Target, an NR LBD domain-containing protein from Tylenchina: MLMNLLNTEIKISRGDTLKDPAEIYPLHITIREVIENPSKIKGKRTEMRYEPYRMAKNEELCLIVYRRVLAAIDWVEYLAEMVDGLSTDDRIALVKSCFAPLLLFKCSARTAMVTEKDDILCLSNFAFVPRNIAKAYTDTYHLDNSLVERLINELVKPFRKLKITEEEVVCLSAIIVLNPMAKDLSETGIQKIS

Starting minibinder: MSSDDFWDLLFKLLEILFAYIDIADNLSPEEEEKMDKEAKKIVKLYHPNLTDEEIDELMEEGDKISRSPEAKKKAKKARKEIIDFLKDLKK

Computed backbone of the complex, before any changes:
């Protein structure tokens, strides 16, 4: 079980193409279409790496989000098999419930694992957002970035202090995905993932 | 926290990050240089094996792409599209 979760995380993170995300996304395809015909996104999964090489610019954030949708679908599809199958509607319900918390969790946990200081938030395309670097000019534009600072203080710092492991990341990912409180989850779906 | 609470948090975070990028794209040349110096310090901290020249090349290539009028227009459209997509996904 744990080894299969670890292998799944590696497979999802590596993707299946070397193309630039800007060449691929957006895909103009629904979650239902992907679940009903998985071949439609074959070769559309770029690599997700959190090592910080550049400050986030332009549409990189949009590309990161599209990639994270595919990752959420992949986790739901894998875990649905592990619980003896789920209907298409139940899989869609789990994607909708897990996408936001899974994205926030992964960015925070991976930042803790690839950084030694509490100065940046890492994103899955080698990009980062600095905690404080914008303050000097954000005062001119009244930007409130306190949420980035809260994510660093409330998630990244605790994960780093706990020395969160790959095993813990994949186990928590499975817990986030298999949410029995997901909106519109069927009675059968609730029973299978409980 | 509910799934809806995490969606609200994600939308707020995206709003902040998009505003940050807009500010960065409209900096004066002097402000731009200051921002680039701070970014370079961070990259050097986490990648001590990269030379100054390698970092400068990465930053210059990114700047060429991000600052064109075409890239700025494309980015604005992409943001509306991703927000609309996420709202539909949440429904």
């Amino acid at each position: 079980m744990l080894m299969n979760l670890l292998n799944t995380e590696i497979k999802i993170s590596r993707g299946d193409t070397l193309k630039d995300p800007a060449e691929i996304y957006p895909l103009h395809i629904t979650i239902r279409e992907v679940i009903e015909n998985p071949s439609k996104i074959k070769g559309k999964r770029t690599e997700m790496r959190y090592e910080p090489y550049r400050m986030a610019k332009n549409e990189e954030l949009c590309l990161i989000v599209y990639r994270r949708v595919l990752a959420a679908i992949d986790w739901v599809e894998y875990l649905a098999e592990m619980v003896d199958g789920l209907s298409t509607d139940d899989r869609i319900a789990l994607v909708k419930s897990c996408f936001a918390p899974l994205l926030l969790f992964k960015c925070s946990a991976r930042t803790a694992m690839v950084t030694e200081k509490d100065d940046i938030l890492c994103l899955s395309n080698f990009a980062f957002v600095p905690r404080n670097i914008a303050k000097a000019y954000t005062d001119t534009y009244h930007l409130d970035n306190s949420l980035v600072e809260r994510l660093i203080n409330e998630l990244v710092k605790p994960f780093r202090k706990l020395k969160i492991t790959e095993e813990e990341v994949v186990c928590l990912s499975a817990i986030i995905v298999l949410n029995p409180m997901a909106k519109d989850l069927s009675e059968t779906g609730i029973q299978k993932i409980s | 926290m509910s799934s809806d609470d995490f969606w609200d948090l994600l939308f707020k975070l995206l709003e902040i990050l998009f505003a940050y990028i807009d500010i960065a794209d409209n900096l004066s040349p002097e402000e731009e240089e200051k921002m680039d110096k701070e970014a370079k310090k961070i990259v050097k901290l986490y990648h001590p094996n990269l030379t100054d020249e390698e970092i400068d090349e990465l930053m210059e290539e990114g700047d060429k792409i991000s600052r064109s009028p075409e890239a700025k227009k494309k980015a604005k459209k992409a943001r509306k599209e991703i927000i609309d997509f996420l709202k539909d996904l949440k429904k």

All structures and binding effects here are computed, not measured, and may be mistaken.

## Design 1

Problem: Is the E38L, Y46N, K74R variant expected to keep, gain or lose binding?

Solution: It is likely to lose binding, so the start remains the running best. Binder N46 still hydrogen-bonds to target D119 but loses tyrosine's packing against target P52, T115 and D119. The missing ring may outweigh a new salt bridge from binder R74 to target E59.

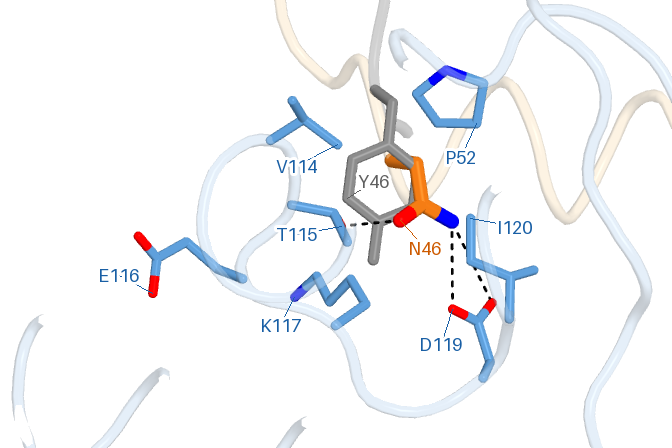
Y46N, old side chain gray and new orange, with target residues including P52, T115 and D119 in blue. These views use one predicted model apiece and draw its polar contacts as dashes; a bond that most other predictions lack is treated as absent in the text.

## Design 2

Problem: Do Y20F and L89D weaken or strengthen association with the target?

Solution: They are predicted to weaken it greatly. The binder shifts, and its residue 20 leaves target M55 and P130 for L61. Binder D89 forms a salt bridge with target K96, apparently poor compensation for leucine's hydrophobic contacts with target I31 and F99.

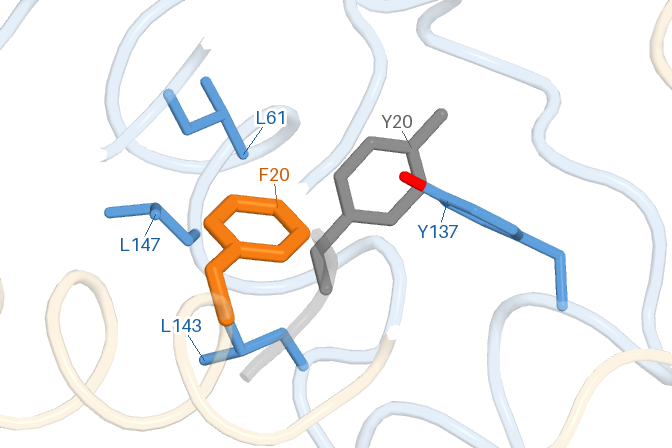
Y20F near target L61 and Y137, with the old binder overlaid on the new pose.

## Design 3

Problem: How do I16N, M35K and I42V rate: helpful, harmful or neutral?

Solution: About neutral in the prediction, and they are not kept. Binder N16 trades packing for a hydrogen bond to the target's D144 backbone. Binder K35 retains target M55, and V42 retains target I120 and F128, perhaps explaining the similar result.

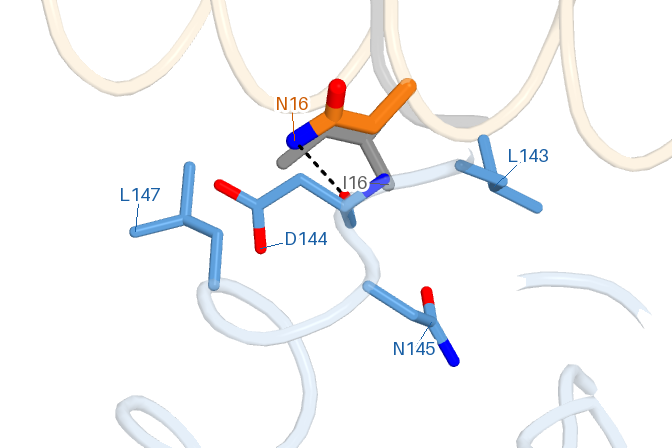
I16N beside target D144, N145 and L147.

## Design 4

Problem: Can you tell me whether L13Q, I23L and I42V damage the interface?

Solution: Yes, binding likely suffers badly. No reliable bound arrangement emerges, leaving the new contacts unknown. Since I42V seems tolerated in design 3, a likelier cause is polar glutamine replacing binder L13 against target L147 and L151, though I23L may contribute.

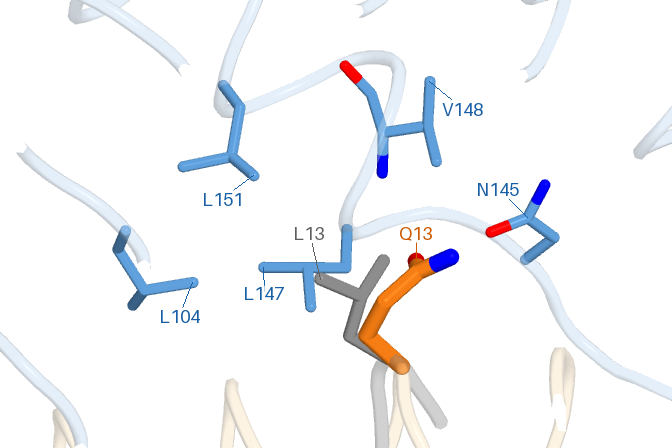
L13Q among target L104, L147 and L151.

## Design 5

Problem: Does the I21L, H47N, E81K variant gain or lose affinity compared with the running best?

Solution: It gains predicted affinity and becomes the running best. Binder L21, branching farther from the backbone than isoleucine, adds target A56 and L61 to its contacts, while binder D22 and D25 gain hydrogen bonds to target N58. Binder N47 preserves the bond to the target's P52 backbone, and K81 only grazes target Y66. No change can be credited alone.

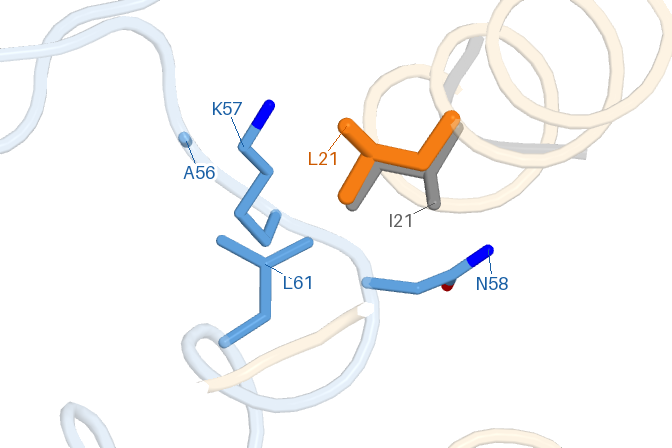
I21L with target A56, K57, N58 and L61.

## Design 6

Problem: Do F6I, L17K and F18L reduce the binder's affinity?

Solution: Yes, predicted affinity falls sharply, and the binder cannot be placed with confidence. In the running best, binder F6 covers target A100 and P101, while L17 and F18 both meet target L61. Removing two rings and adding a charge probably suits this nonpolar surface poorly.

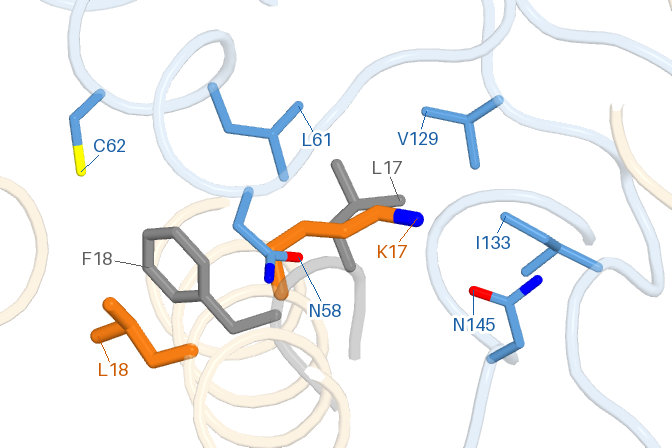
L17K and F18L near target L61, C62 and V129.

## Design 7

Problem: Should the D22N, I23V, L86I variant keep, gain or lose binding?

Solution: It is likely to lose a great deal. Binder N22 drops the hydrogen bond to target N58. Yet V23 gains contact with target Y141 and L143, and I86 retains target V65 and F99, so the contacts hardly explain the size of the loss.

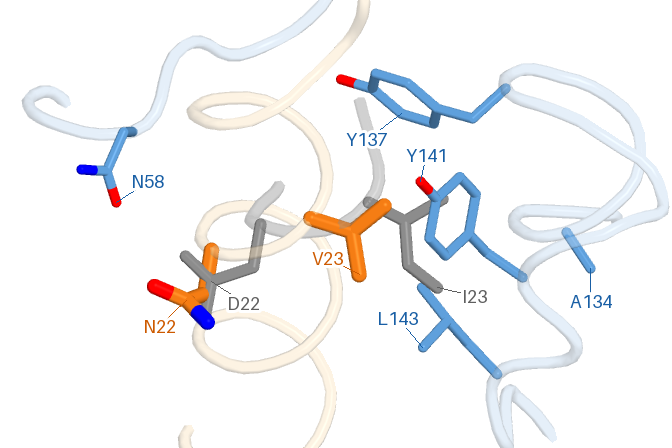
I23V and D22N with target N58, Y141 and L143.

## Design 8

Problem: Do E15K, L58F and A71R weaken or strengthen the association?

Solution: They weaken the modelled association considerably. Binder residue 58 stays against target Y53, and residue 15 still has no lasting contact. Binder R71 only skims target E59, where alanine sits snugly, and binder D22 loses its bond to target N58. Added bulk may disturb the fit.

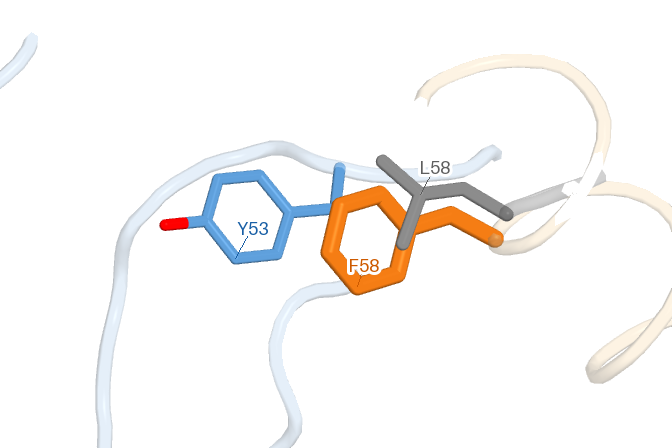
L58F beside target Y53.

## Design 9

Problem: Do L10V, F18V and F85M help, hurt or make no difference?

Solution: They are predicted to hurt severely, leaving no dependable model of the complex. Before the changes, binder L10 lies against target F99, A100 and L103, F18 against target L61 and C62, and F85 against target Y66 and V69. Shrinking all three plausibly leaves hydrophobic gaps.

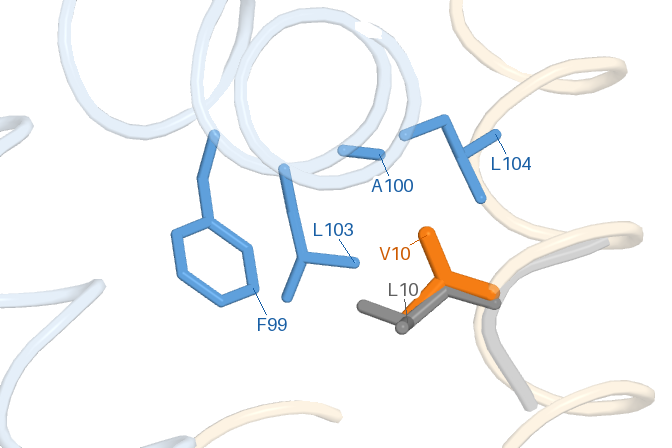
L10V among target F99, A100 and L103.

## Design 10

Problem: Can you tell me whether I16E and L17I damage the interface?

Solution: No, they likely benefit binding, and both join the running best. Binder E16 keeps touching target L147, reaches S146 and hydrogen-bonds to the L147 backbone. Glutamate may suit this spot by pairing a nonpolar stem with a polar tip. Binder I17 keeps target L61 but releases V129; neither change is tested alone.

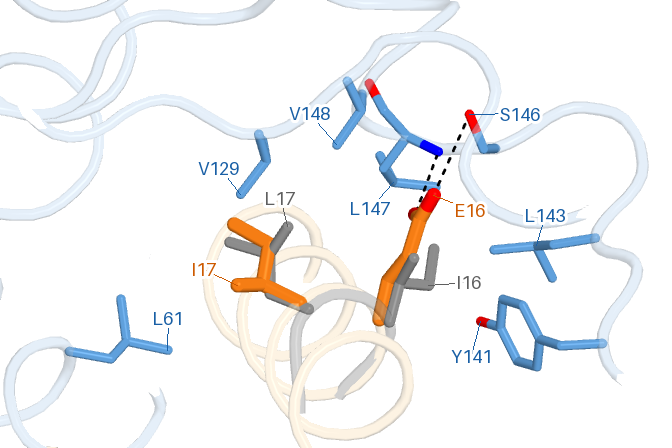
I16E and L17I with target L61, V129, S146 and L147.

## Design 11

Problem: Does the I17V, N47D, F85Y variant gain or lose affinity against the running best?

Solution: It loses much of its predicted affinity. Binder D47 gives up the bond to the target's P52 backbone, plausibly because aspartate, unlike histidine or asparagine, cannot donate a hydrogen to that carbonyl. Binder V17 regains target V129 and Y85 bonds to the target's I29 backbone, apparently without compensating.

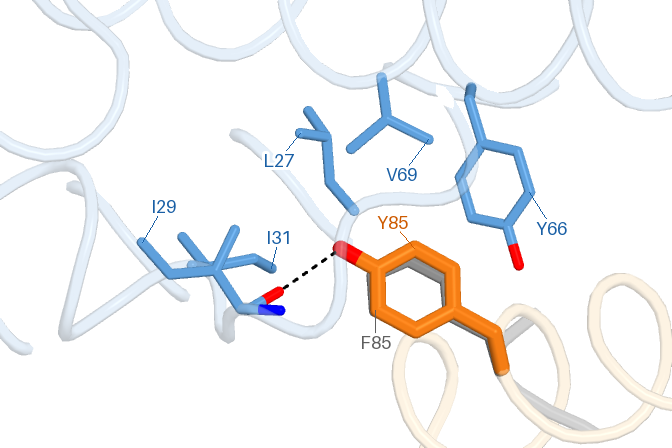
F85Y near target I29, Y66 and V69.

## Design 12

Problem: Do K34F and A71K reduce affinity for the target?

Solution: Yes, computed affinity seems to decrease. Before and after, binder residue 34 only brushes target A136, and residue 71 target E59. Binder E16 moves close to the similarly charged target D144, but the cause is unclear.

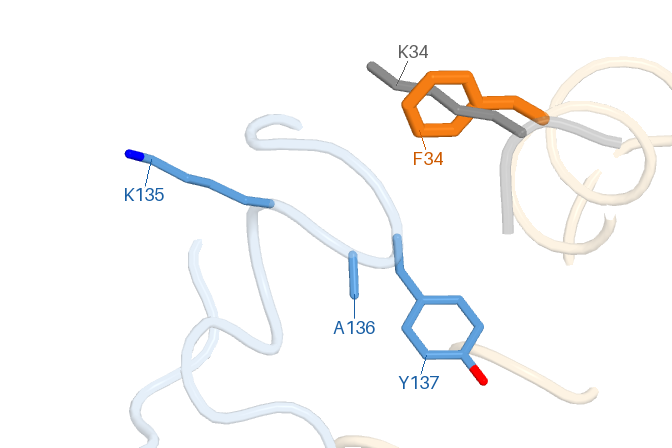
K34F beside target K135, A136 and Y137.

## Design 13

Problem: Is the L27Y, I42G, K74Y variant expected to keep, gain or lose binding?

Solution: It is likely to lose binding heavily. Binder G42 abandons target I120 and F128, which both isoleucine and valine reach, and glycine may also loosen the second helix. Binder Y46 loses its bond to target D119, while the new tyrosines make little or no contact.

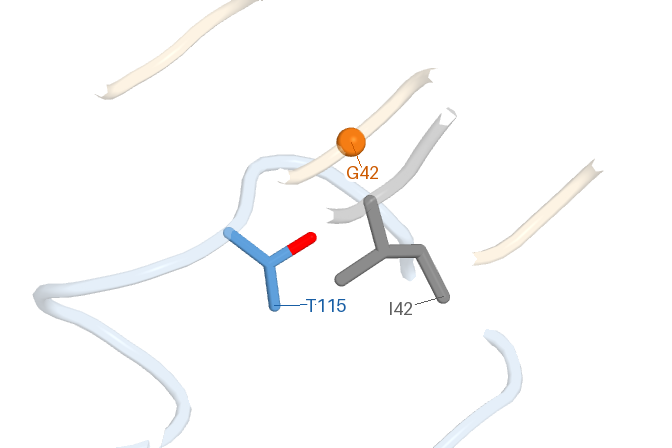
I42G with target T115, the old binder superimposed on the new pose.

## Design 14

Problem: Do D25N and L45M weaken or strengthen the association?

Solution: They are expected to weaken it. Binder M45 retains target K117. Binder N25 removes a negative charge near target E59 but switches its hydrogen bond from target N58 to the K57 backbone. Binder L21 also slips off target L61, so the rearrangement may cost more than it saves.

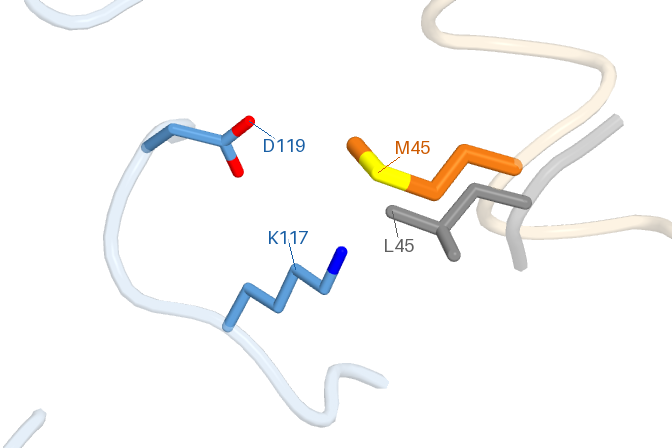
L45M near target K117 and D119.

## Design 15

Problem: How do F85S and L89A rate: helpful, harmful or neutral?

Solution: Very harmful, according to the prediction. Binder S85 loses the ring's contacts with target L27, Y66 and V69, while A89 leaves target F99 and scarcely reaches I31 and K96. These short side chains probably leave the hydrophobic patch uncovered.

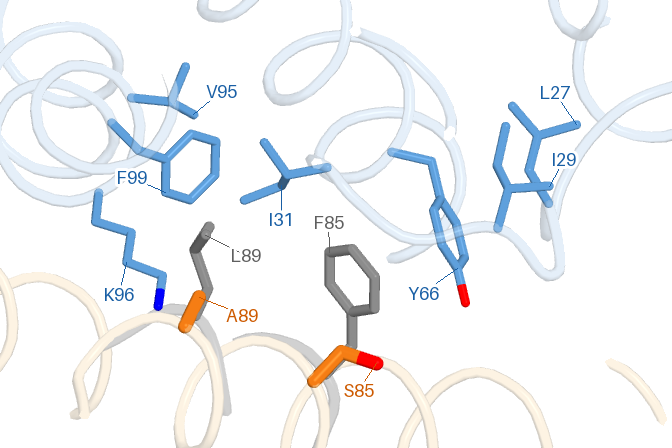
L89A and F85S with target L27, I31, Y66 and F99.

## Design 16

Problem: Do L9K and E38K reduce the binder's affinity?

Solution: Yes, predicted affinity decreases, and the running best stands. Binder K9 brings a positive charge near target R150, and K38 loses glutamate's contact with target Y137. Repulsion and lost packing may both contribute.

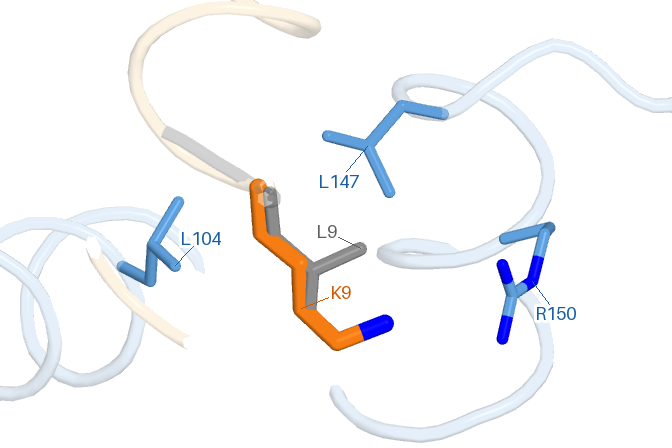
L9K near target L104, L147 and R150.

## What the predictions favor

The best design carries I16E, L17I, I21L, H47N and E81K, from designs 5 and 10, and is predicted to bind far better than the start.

Final sequence: MSSDDFWDLLFKLLEEIFAYLDIADNLSPEEEEKMDKEAKKIVKLYNPNLTDEEIDELMEEGDKISRSPEAKKKAKKARKKIIDFLKDLKK

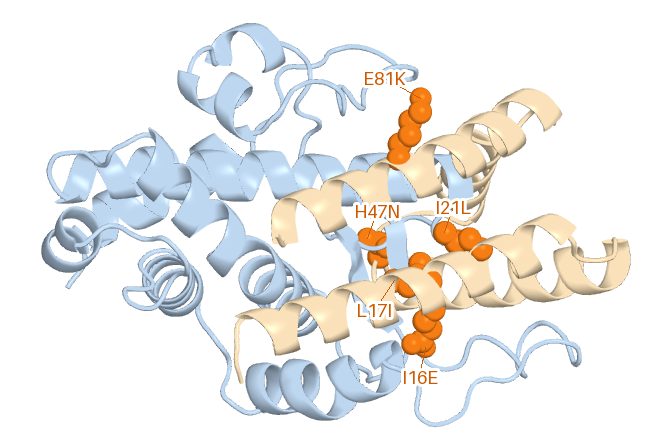
The final complex, target pale blue and binder pale orange, with changed side chains as orange spheres.

The predictions favor broad hydrophobic coverage, although grouped changes make each residue's role an inference. On the binder's first helix, that means aromatic F6, W7 and F18, with aliphatic L10, L13, I17 and L21, facing the target around L61, A100 and L147. On its fourth helix, large nonpolar F85 and L89 cover target Y66, V69, I31 and F99. Binder position 42 suits isoleucine or valine against target I120 and F128, and position 46 suits tyrosine, which both packs and hydrogen-bonds.

Polar binder residues are favored where they have partners: E16 at the target's L147 backbone, D22 and D25 at target N58, and a hydrogen-bond donor at position 47 for the target's P52 backbone. The predictions argue against shrinking several hydrophobic anchors together, making them polar or charged, and placing a positive charge beside target R150.